# Nanobody variants against a bacterial ribosome-associated protein

The nanobody covered a surface of a bacterial ribosome-associated protein made mostly of loops, with the end of a helix at one edge. Acidic, aromatic and basic side chains lay close together there.

Target sequence: MREFKLSTEHIELVKLLKLLRIAQTGGHAKIIVEDGEVIRNGEPEFRKRAKLVKGDVLEIMGETIKIV

Starting nanobody: QVQLQESGGGLVQPGGSLRLSCAASGFLSDDDVMNWVRQAPGEGREWVSSIFWDTGRTYYADSVKGRFTIARDNVKNTLYLLMDSLKSDDTAVYYCARVSNLGEPTSNKYDSWGQGTQVTVSS

A model of the two together, with the target as the first chain:
Amino acid sequence: MREFKLSTEHIELVKLLKLLRIAQTGGHAKIIVEDGEVIRNGEPEFRKRAKLVKGDVLEIMGETIKIV
Amino acid sequence: QVQLQESGGGLVQPGGSLRLSCAASGFLSDDDVMNWVRQAPGEGREWVSSIFWDTGRTYYADSVKGRFTIARDNVKNTLYLLMDSLKSDDTAVYYCARVSNLGEPTSNKYDSWGQGTQVTVSS
Repeated sequence: MREFKLSTEHIELVKLLKLLRIAQTGGHAKIIVEDGEVIRNGEPEFRKRAKLVKGDVLEIMGETIKIV
Repeated sequence: QVQLQESGGGLVQPGGSLRLSCAASGFLSDDDVMNWVRQAPGEGREWVSSIFWDTGRTYYADSVKGRFTIARDNVKNTLYLLMDSLKSDDTAVYYCARVSNLGEPTSNKYDSWGQGTQVTVSS
């Protein structure tokens, strides 16, 4: 399990995907999200601008990321 | 705000079929994703299926893939779940729920829920 530490109250999903280099652009992030490849707390997250907060657990392309 | 009302639940034998409906009162946006979510007694909620309201693109949980079909009718503003080959494990209260991208982004995934309809598969 990889951890991502928030410096603020939340991070938008698209920004996280780019910071982790899972997506190269906003358009790439949109495709990933709309394809159902982001599982947030056990369910697909289809909103690329969803606000991720401490305690969220993401599963993306075989990698687990906990927001702390 | 949209209001959602499910119907079509009931008691069915294993292997049977049911069609659930979810009537939406209010406007559903092209950016909305409509969902079926179920909750068995004493368990957490389990996502079942999603449909993008605009494109009609569908997604299914592995536990229901091949057995359930999500559909929509844009004219009637109605979401459907066609359930075939029902198993005792499908016994749950089924909710329709909306994910909206039009409002301010939030942490909560679903912004509207129906009251639920009971599906019981006797075995």

All structures and binding effects here were model predictions, and experiments might show something different. Residues are numbered sequentially along each chain, not by an antibody scheme.

At the start, the binder's Val33, Ser50, Phe52 and Tyr59 gathered around target Phe46, and CDR2 reached the helical Glu34 and Asp35 of the target. Framework Trp47 rested against target Glu43 and Pro44. CDR3 met the same pair, along with the target's basic Arg40, Arg47, Arg49 and Lys51.

## 1. Position 109

With valine in place of the binder's Lys109, the complex was predicted to be less stable. This CDR3 lysine had formed a salt bridge with target Glu43 and a hydrogen bond to the backbone of target Pro44. Valine's side chain can make neither, but the variant could not be placed reliably, so the cause stayed uncertain.

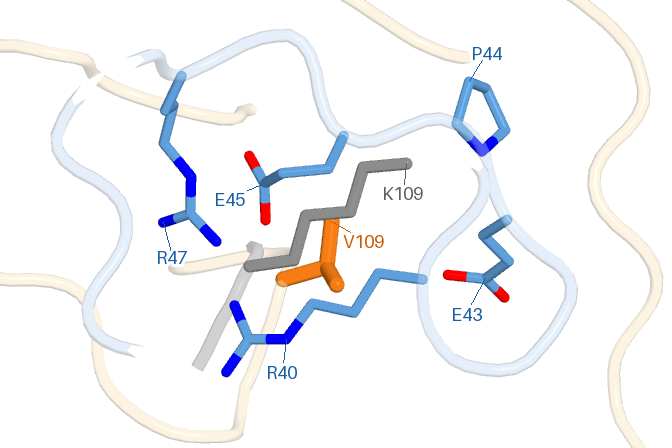
Valine (orange) in place of Lys109 (gray), with target residues including Glu43, Pro44 and Arg47 in blue. Only one of the repeated predictions is pictured each time, with dashes for its possible hydrogen bonds; only those that persist from model to model count as bonds in the text.

## 2. Positions 104 and 109

Tyrosine in place of Glu104 and tryptophan in place of Lys109 together hindered predicted binding. Glu104, also in CDR3, had no lasting target contact, while Lys109 again gave up its polar tip. No dependable structure emerged, and the effects of the two aromatic rings could not be separated.

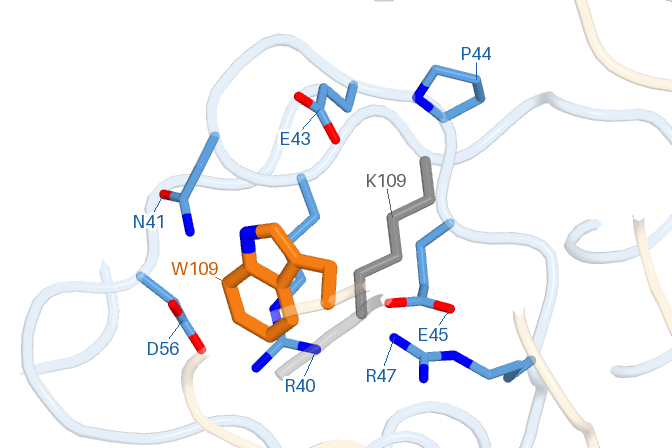
Tryptophan in place of Lys109, near target Arg40, Glu43, Pro44 and Arg47.

## 3. Position 57

With lysine in place of Arg57, modelled binding was essentially unaffected. The CDR2 arginine had leaned against target Asp35 and formed a salt bridge with it. Lysine kept only the bridge, suggesting that charge mattered more than shape. The starting nanobody remained the best design so far.

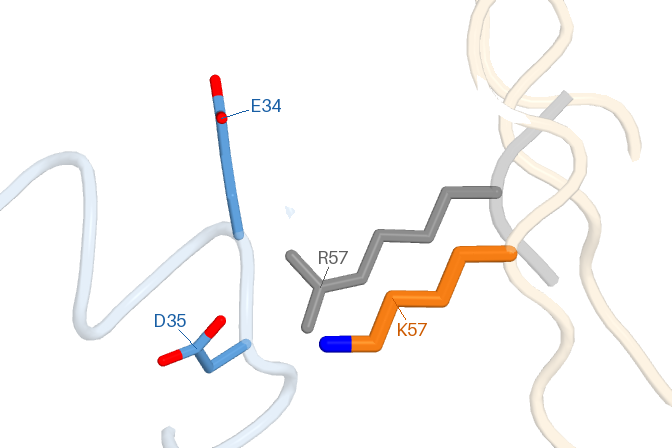
Lysine in place of Arg57, beside target Glu34 and Asp35.

## 4. Position 101

Tyrosine in place of Asn101 within CDR3 was predicted to disfavor binding. Asparagine had rested against target Arg47. A rigid ring may have been hard to fit there, though the variant's placement was too uncertain to show it.

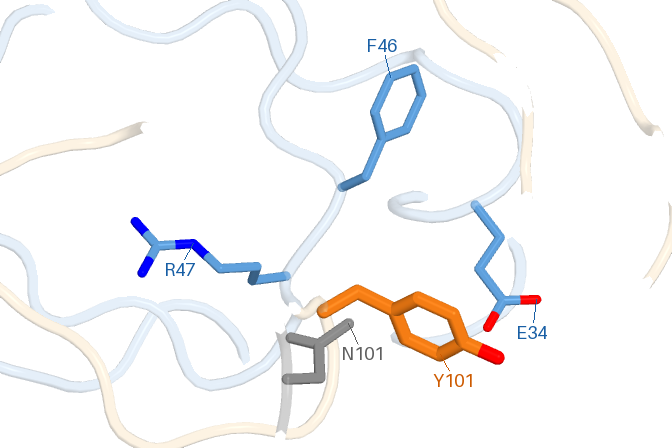
Tyrosine in place of Asn101, overlaid on the earlier design's pose, with target Glu34, Phe46 and Arg47.

## 5. Positions 50 and 109

Once the binder acquired isoleucine in place of Ser50 and tyrosine in place of Lys109, the computed complex was less stable. The small CDR2 serine had sat against target Phe46, and the lysine had bonded to target Glu43 and Pro44. Both replacements were bulkier and more hydrophobic, but their contacts were unresolved and neither could be blamed alone.

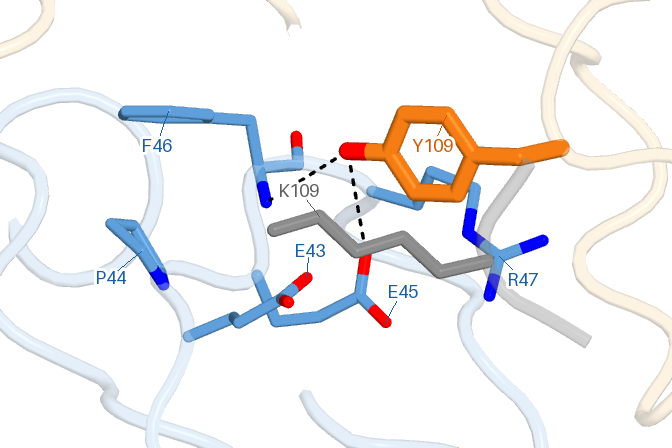
Tyrosine in place of Lys109, alongside the target stretch from Glu43 to Arg47.

## 6. Position 110

For this binder, alanine in place of Tyr110 was expected to hinder binding. The CDR3 tyrosine had hydrogen-bonded to target Glu43, which a methyl group cannot do. That loss was a plausible cause, although the model gave no trustworthy arrangement for the variant.

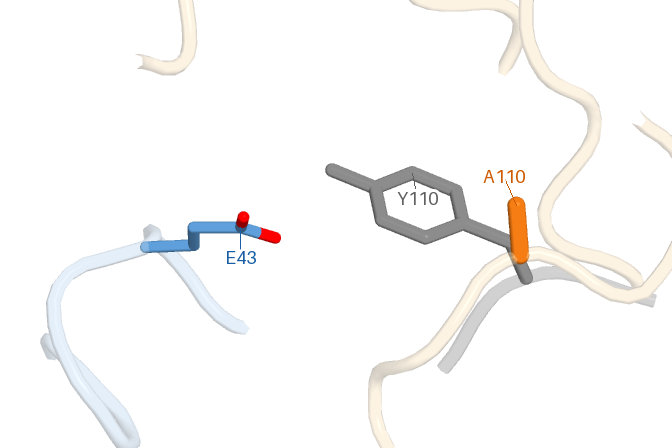
Alanine in place of Tyr110, with target Glu43.

## 7. Positions 33 and 101

With tyrosine in place of Val33 and arginine in place of Asn101, predicted binding was better. In CDR1, Tyr33 kept valine's contact with target Phe46 and offered it an aromatic partner. Residue 101 traded contact with target Arg47 for a salt bridge to target Glu34.

Elsewhere, binder Phe52 left target Glu34 and Phe46, while Tyr59 reached target Gly36. The backbone of binder Glu104 bonded to target Arg47, and Pro105 shifted from target Arg49 to Ala50. Either mutation could have supplied the gain, and both were carried forward.

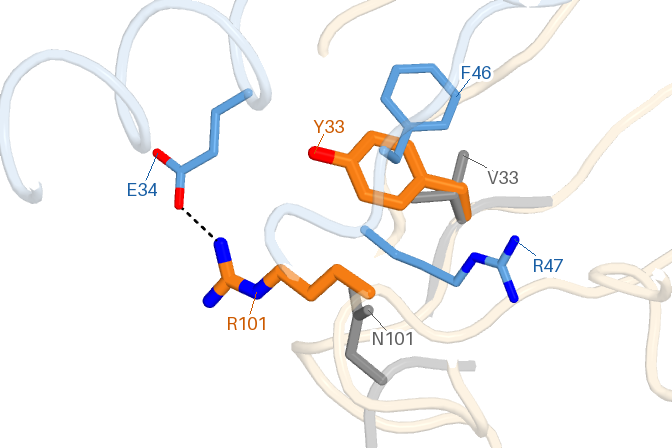
Arginine in place of Asn101 and tyrosine in place of Val33, with the old binder overlaid on the new pose near target Glu34, Phe46 and Arg47.

## 8. Position 103

Arginine in place of Gly103 within CDR3 strongly disfavored modelled binding. Glycine had only grazed target Arg47, and the variant had no well-defined position on the target. The loop may have needed glycine's small size or backbone freedom, and a positive charge near Arg47 could have added repulsion.

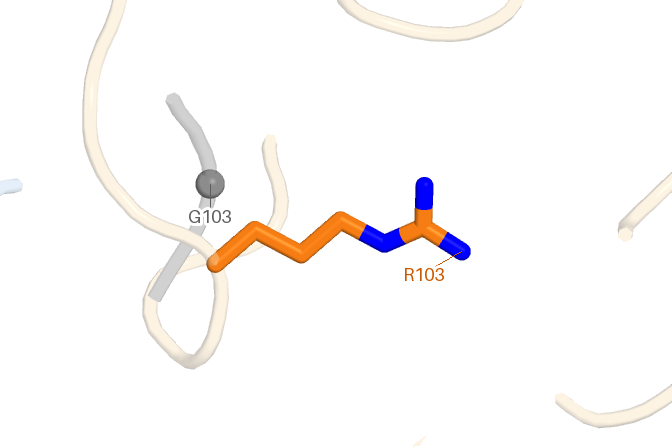
Arginine in place of Gly103, with no target residue close enough to draw.

## 9. Positions 99 and 100

Given isoleucine in place of Val99 and arginine in place of Ser100, the complex was predicted to be less stable. In CDR3, valine had lain against target Arg47, while serine had scarcely reached it. The new contacts could not be established, leaving it open which mutation did the harm.

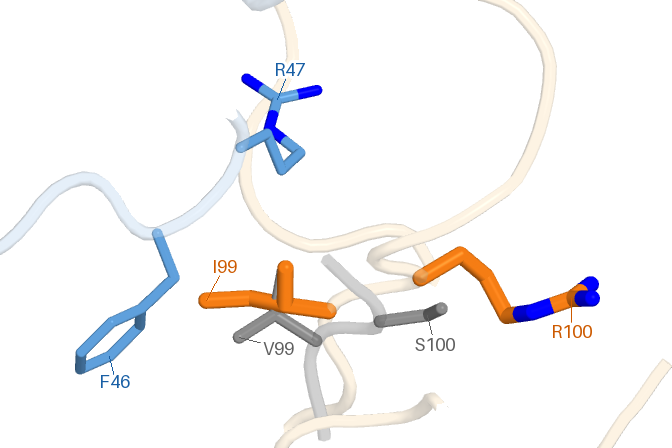
Isoleucine in place of Val99 and arginine in place of Ser100, near target Phe46 and Arg47.

## 10. Positions 99 and 105

Tyrosine in place of Val99, together with serine in place of Pro105, helped predicted binding. Tyrosine spanned target Phe46 and Arg47, where valine had met only Arg47. Proline had touched target Ala50 and Lys51 and shared a backbone hydrogen bond with the latter. Serine instead bonded to Arg47 through both backbone and side chain.

Binder Glu104 and Thr106 lost their backbone bonds to Arg47, but Glu104 settled against target Arg49 and Thr106 against target Lys51 and Val53. Binder Lys109 lay less closely against target Glu43. A broader ring, a more adaptable loop or both may have helped, and the pair joined the best design so far.

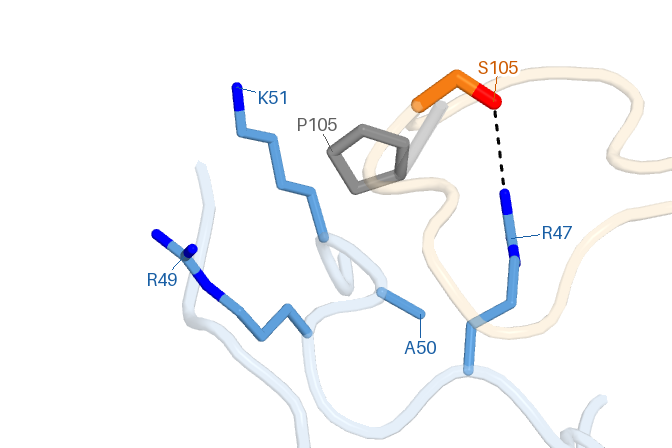
Serine in place of Pro105, with target Arg47, Arg49, Ala50 and Lys51.

## 11. Position 100

With glycine in place of Ser100, computed binding was far worse. Serine's marginal contact with target Arg47 did not explain so large an effect, and the variant yielded no reliable complex. Glycine may have loosened a CDR3 shape that serine supported.

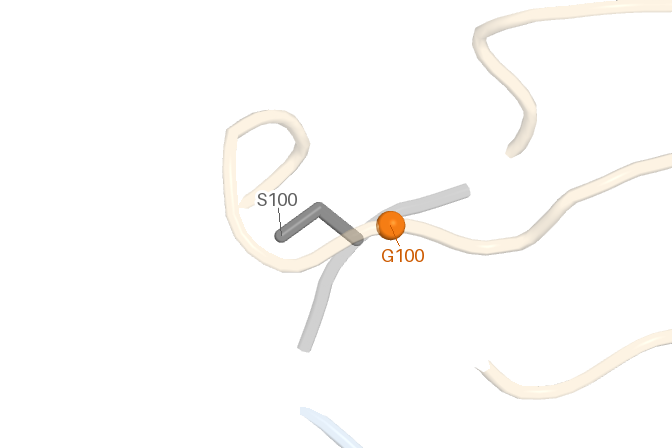
Glycine in place of Ser100, with no target residue within drawing range.

## 12. Position 103

Tyrosine in place of Gly103 was predicted to disfavor binding. Glycine had lightly brushed target Arg47, Arg49 and Ala50, whereas tyrosine bonded to Arg47 through its backbone. That bond apparently did not repay the cost of a side chain at this point in the loop.

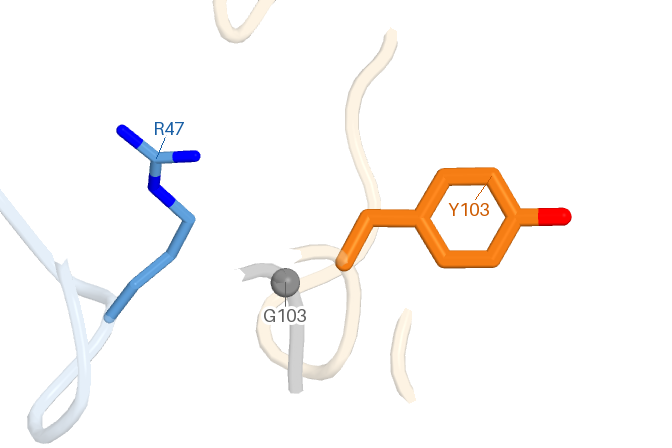
Tyrosine in place of Gly103, beside target Arg47.

## 13. Positions 101 and 104

When the binder took aspartate in place of Arg101 and alanine in place of Glu104, the modelled complex was about as stable as before. Residue 101 switched its salt bridge from target Glu34 to target Lys48, so either charge could find a partner. Alanine gave up glutamate's bridge to target Arg49 and only skimmed target Arg47 and Lys51.

Framework Arg45 also lost a salt bridge to target Glu43, and Tyr99 lost contact with target Phe46. Gains and losses may have cancelled, and neither mutation was kept.

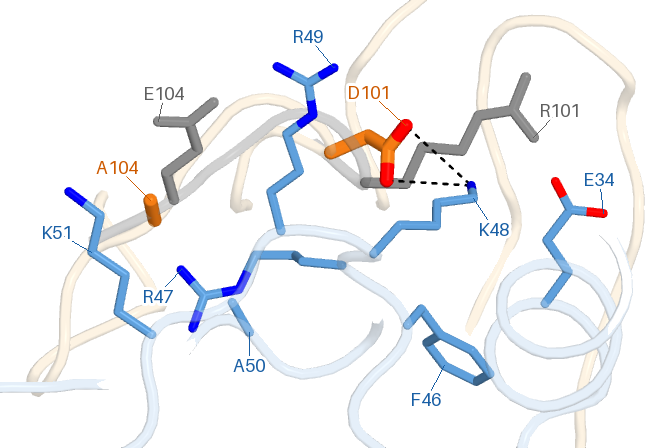
Alanine in place of Glu104 and aspartate in place of Arg101, with target Glu34, Arg47, Lys48 and Arg49.

## 14. Position 57

Methionine in place of Arg57 hindered binding in the prediction. The salt bridge to target Asp35 disappeared, and methionine found no steady contact. Since lysine had been tolerated, this position appeared to need a positive charge as well as length.

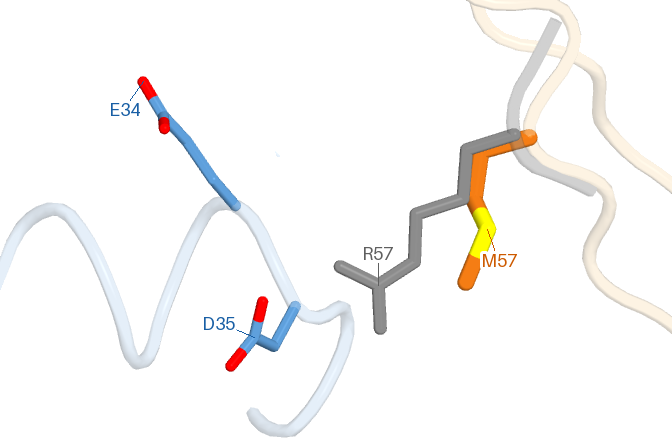
Methionine in place of Arg57, near target Glu34 and Asp35.

## 15. Position 109

With aspartate in place of Lys109, predicted binding was better. Lysine had bridged to target Glu43, bonded to the backbone of target Pro44 and touched target Arg47. Aspartate instead bonded to Arg47 through its own backbone. Binder Tyr99 gained hydrogen bonds to the target backbone at Pro44 and Phe46, and framework Arg45 moved against Glu43.

Lysine's bonds were thus dispensable in this design. A short acidic residue may have suited the surroundings of Arg47 better than the hydrophobic ones tried earlier, though those were tested in the starting sequence. Asp109 was carried forward.

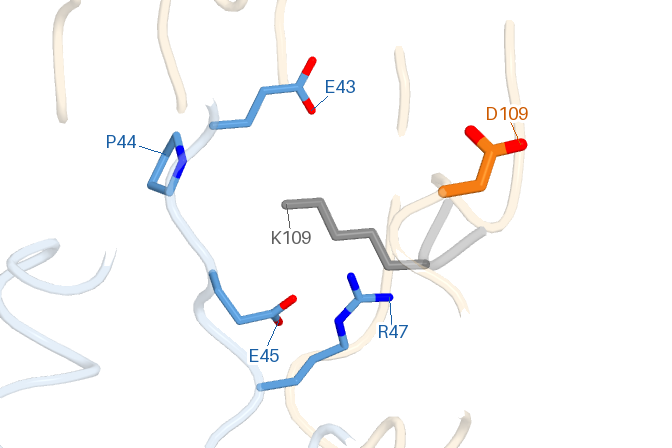
Aspartate in place of Lys109, with target Glu43, Pro44, Glu45 and Arg47.

## 16. Position 105

Phenylalanine in place of Ser105 strongly disfavored computed binding. Serine by then shared a backbone-to-backbone hydrogen bond with target Lys51, and phenylalanine preserved it. Neighboring Thr106 lost contact with target His10, a modest change for so large a drop. A bulky nonpolar ring may have fitted poorly along this charged stretch.

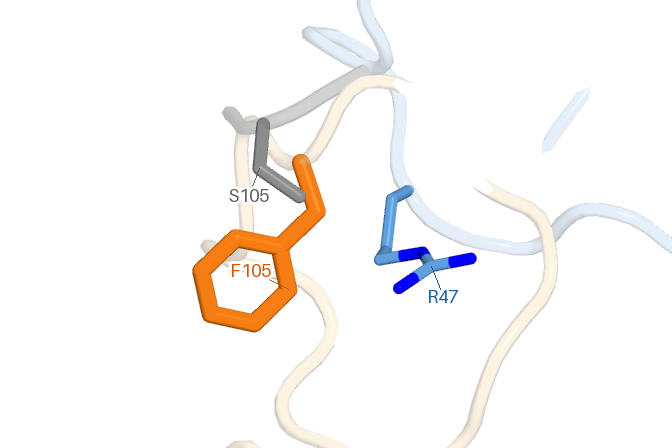
Phenylalanine in place of Ser105, beside target Arg47.

## 17. Positions 103 and 105

With aspartate in place of Gly103 and tryptophan in place of Ser105, the complex was expected to be less stable. Aspartate pressed against target Arg47, which glycine had hardly touched. Tryptophan retained the backbone bond to target Lys51, but binder Thr106 again parted from target His10. The result fitted a preference for small residues at both positions without isolating either.

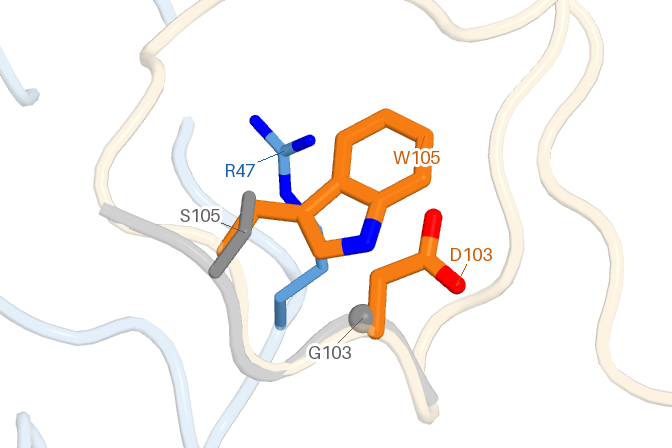
Aspartate in place of Gly103 and tryptophan in place of Ser105, near target Arg47.

## 18. Position 110

Arginine in place of Tyr110 hindered modelled binding. Tyrosine's hydrogen bond to target Glu43 was lost, and arginine made no lasting contact despite its complementary charge. Binder Arg45 eased away from Glu43, and Tyr99 lost its bonds to the target backbone. Binder Phe52 regained target Glu34 and Phe46, and Ser105 bonded to target Arg47, but these gains seemingly did not compensate.

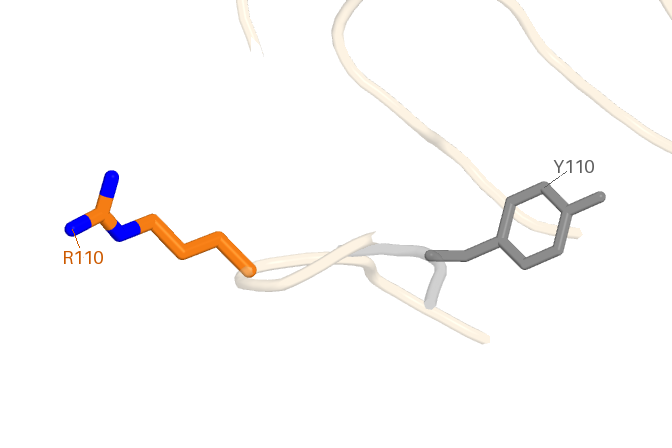
Arginine in place of Tyr110, with the old binder overlaid on the new pose and no target residue near enough to draw.

## 19. Position 99

Arginine in place of Tyr99 within CDR3 was predicted to favor binding, and it was kept. Arginine stayed against target Arg47, bringing like charges together, and gave up tyrosine's contact with target Phe46 and its bonds to the target backbone. Binder Asp109 lost its backbone bond to Arg47, and Asn108 lay less closely against target Arg40. These contacts did not explain the improvement.

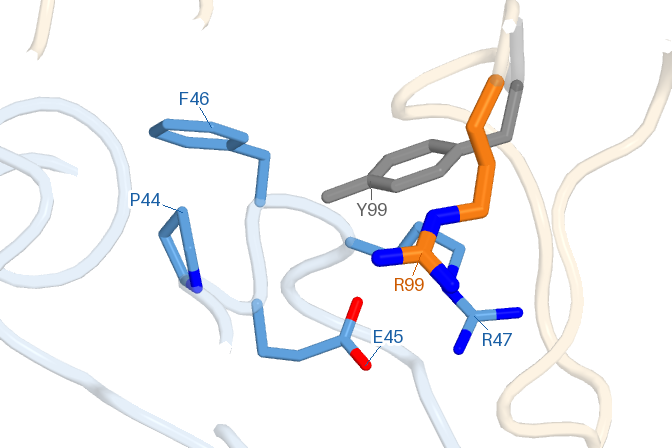
Arginine in place of Tyr99, with target Pro44, Glu45, Phe46 and Arg47.

## The resulting design

The best design overall came from step 19 and carried Tyr33, Arg99, Arg101, Ser105 and Asp109. Its predicted binding was far better than that of the start, and its interface was modelled with confidence.

Final nanobody: QVQLQESGGGLVQPGGSLRLSCAASGFLSDDDYMNWVRQAPGEGREWVSSIFWDTGRTYYADSVKGRFTIARDNVKNTLYLLMDSLKSDDTAVYYCARRSRLGESTSNDYDSWGQGTQVTVSS

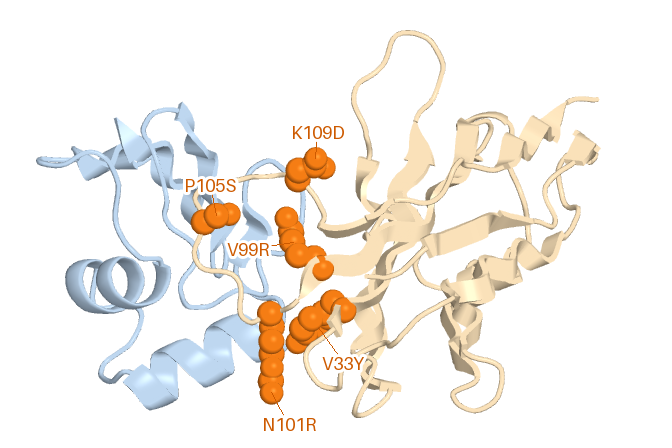
The whole final complex, with the target pale blue, the binder pale orange and the side chains that differ from the start as orange spheres.

## What this target wants from a binder

The predictions favored a binder that matched each part of this mixed surface. At the target's acidic helix end, they favored arginine or lysine at binder position 57 for Asp35. Binder Arg101 paired with target Glu34, although aspartate facing target Lys48 did about as well in a double mutation. Target Phe46 was covered by binder Tyr33, Ser50 and Tyr59, and target Glu43 by binder Arg45, Trp47 and Tyr110.

Along the target's basic stretch, the favored CDR3 had small residues at Ser100, Gly103 and Ser105, and aspartate at 109. Binder Glu104 paired with target Arg49, the loop backbone bonded to target Lys51, and Thr106 lay against target His10 and Val53. Arginine was preferred at 99, which simple charge matching would not have suggested.

The predictions argued against larger residues at 103, aromatic rings at 105, glycine at 100 and methionine at 57, and against replacing Tyr110 with alanine or arginine. In the starting sequence, they also disfavored tyrosine at 101 and every variant with a hydrophobic residue at 109. Some of the largest predicted losses came at positions 100 and 103, so a residue with little target contact was not necessarily free to change.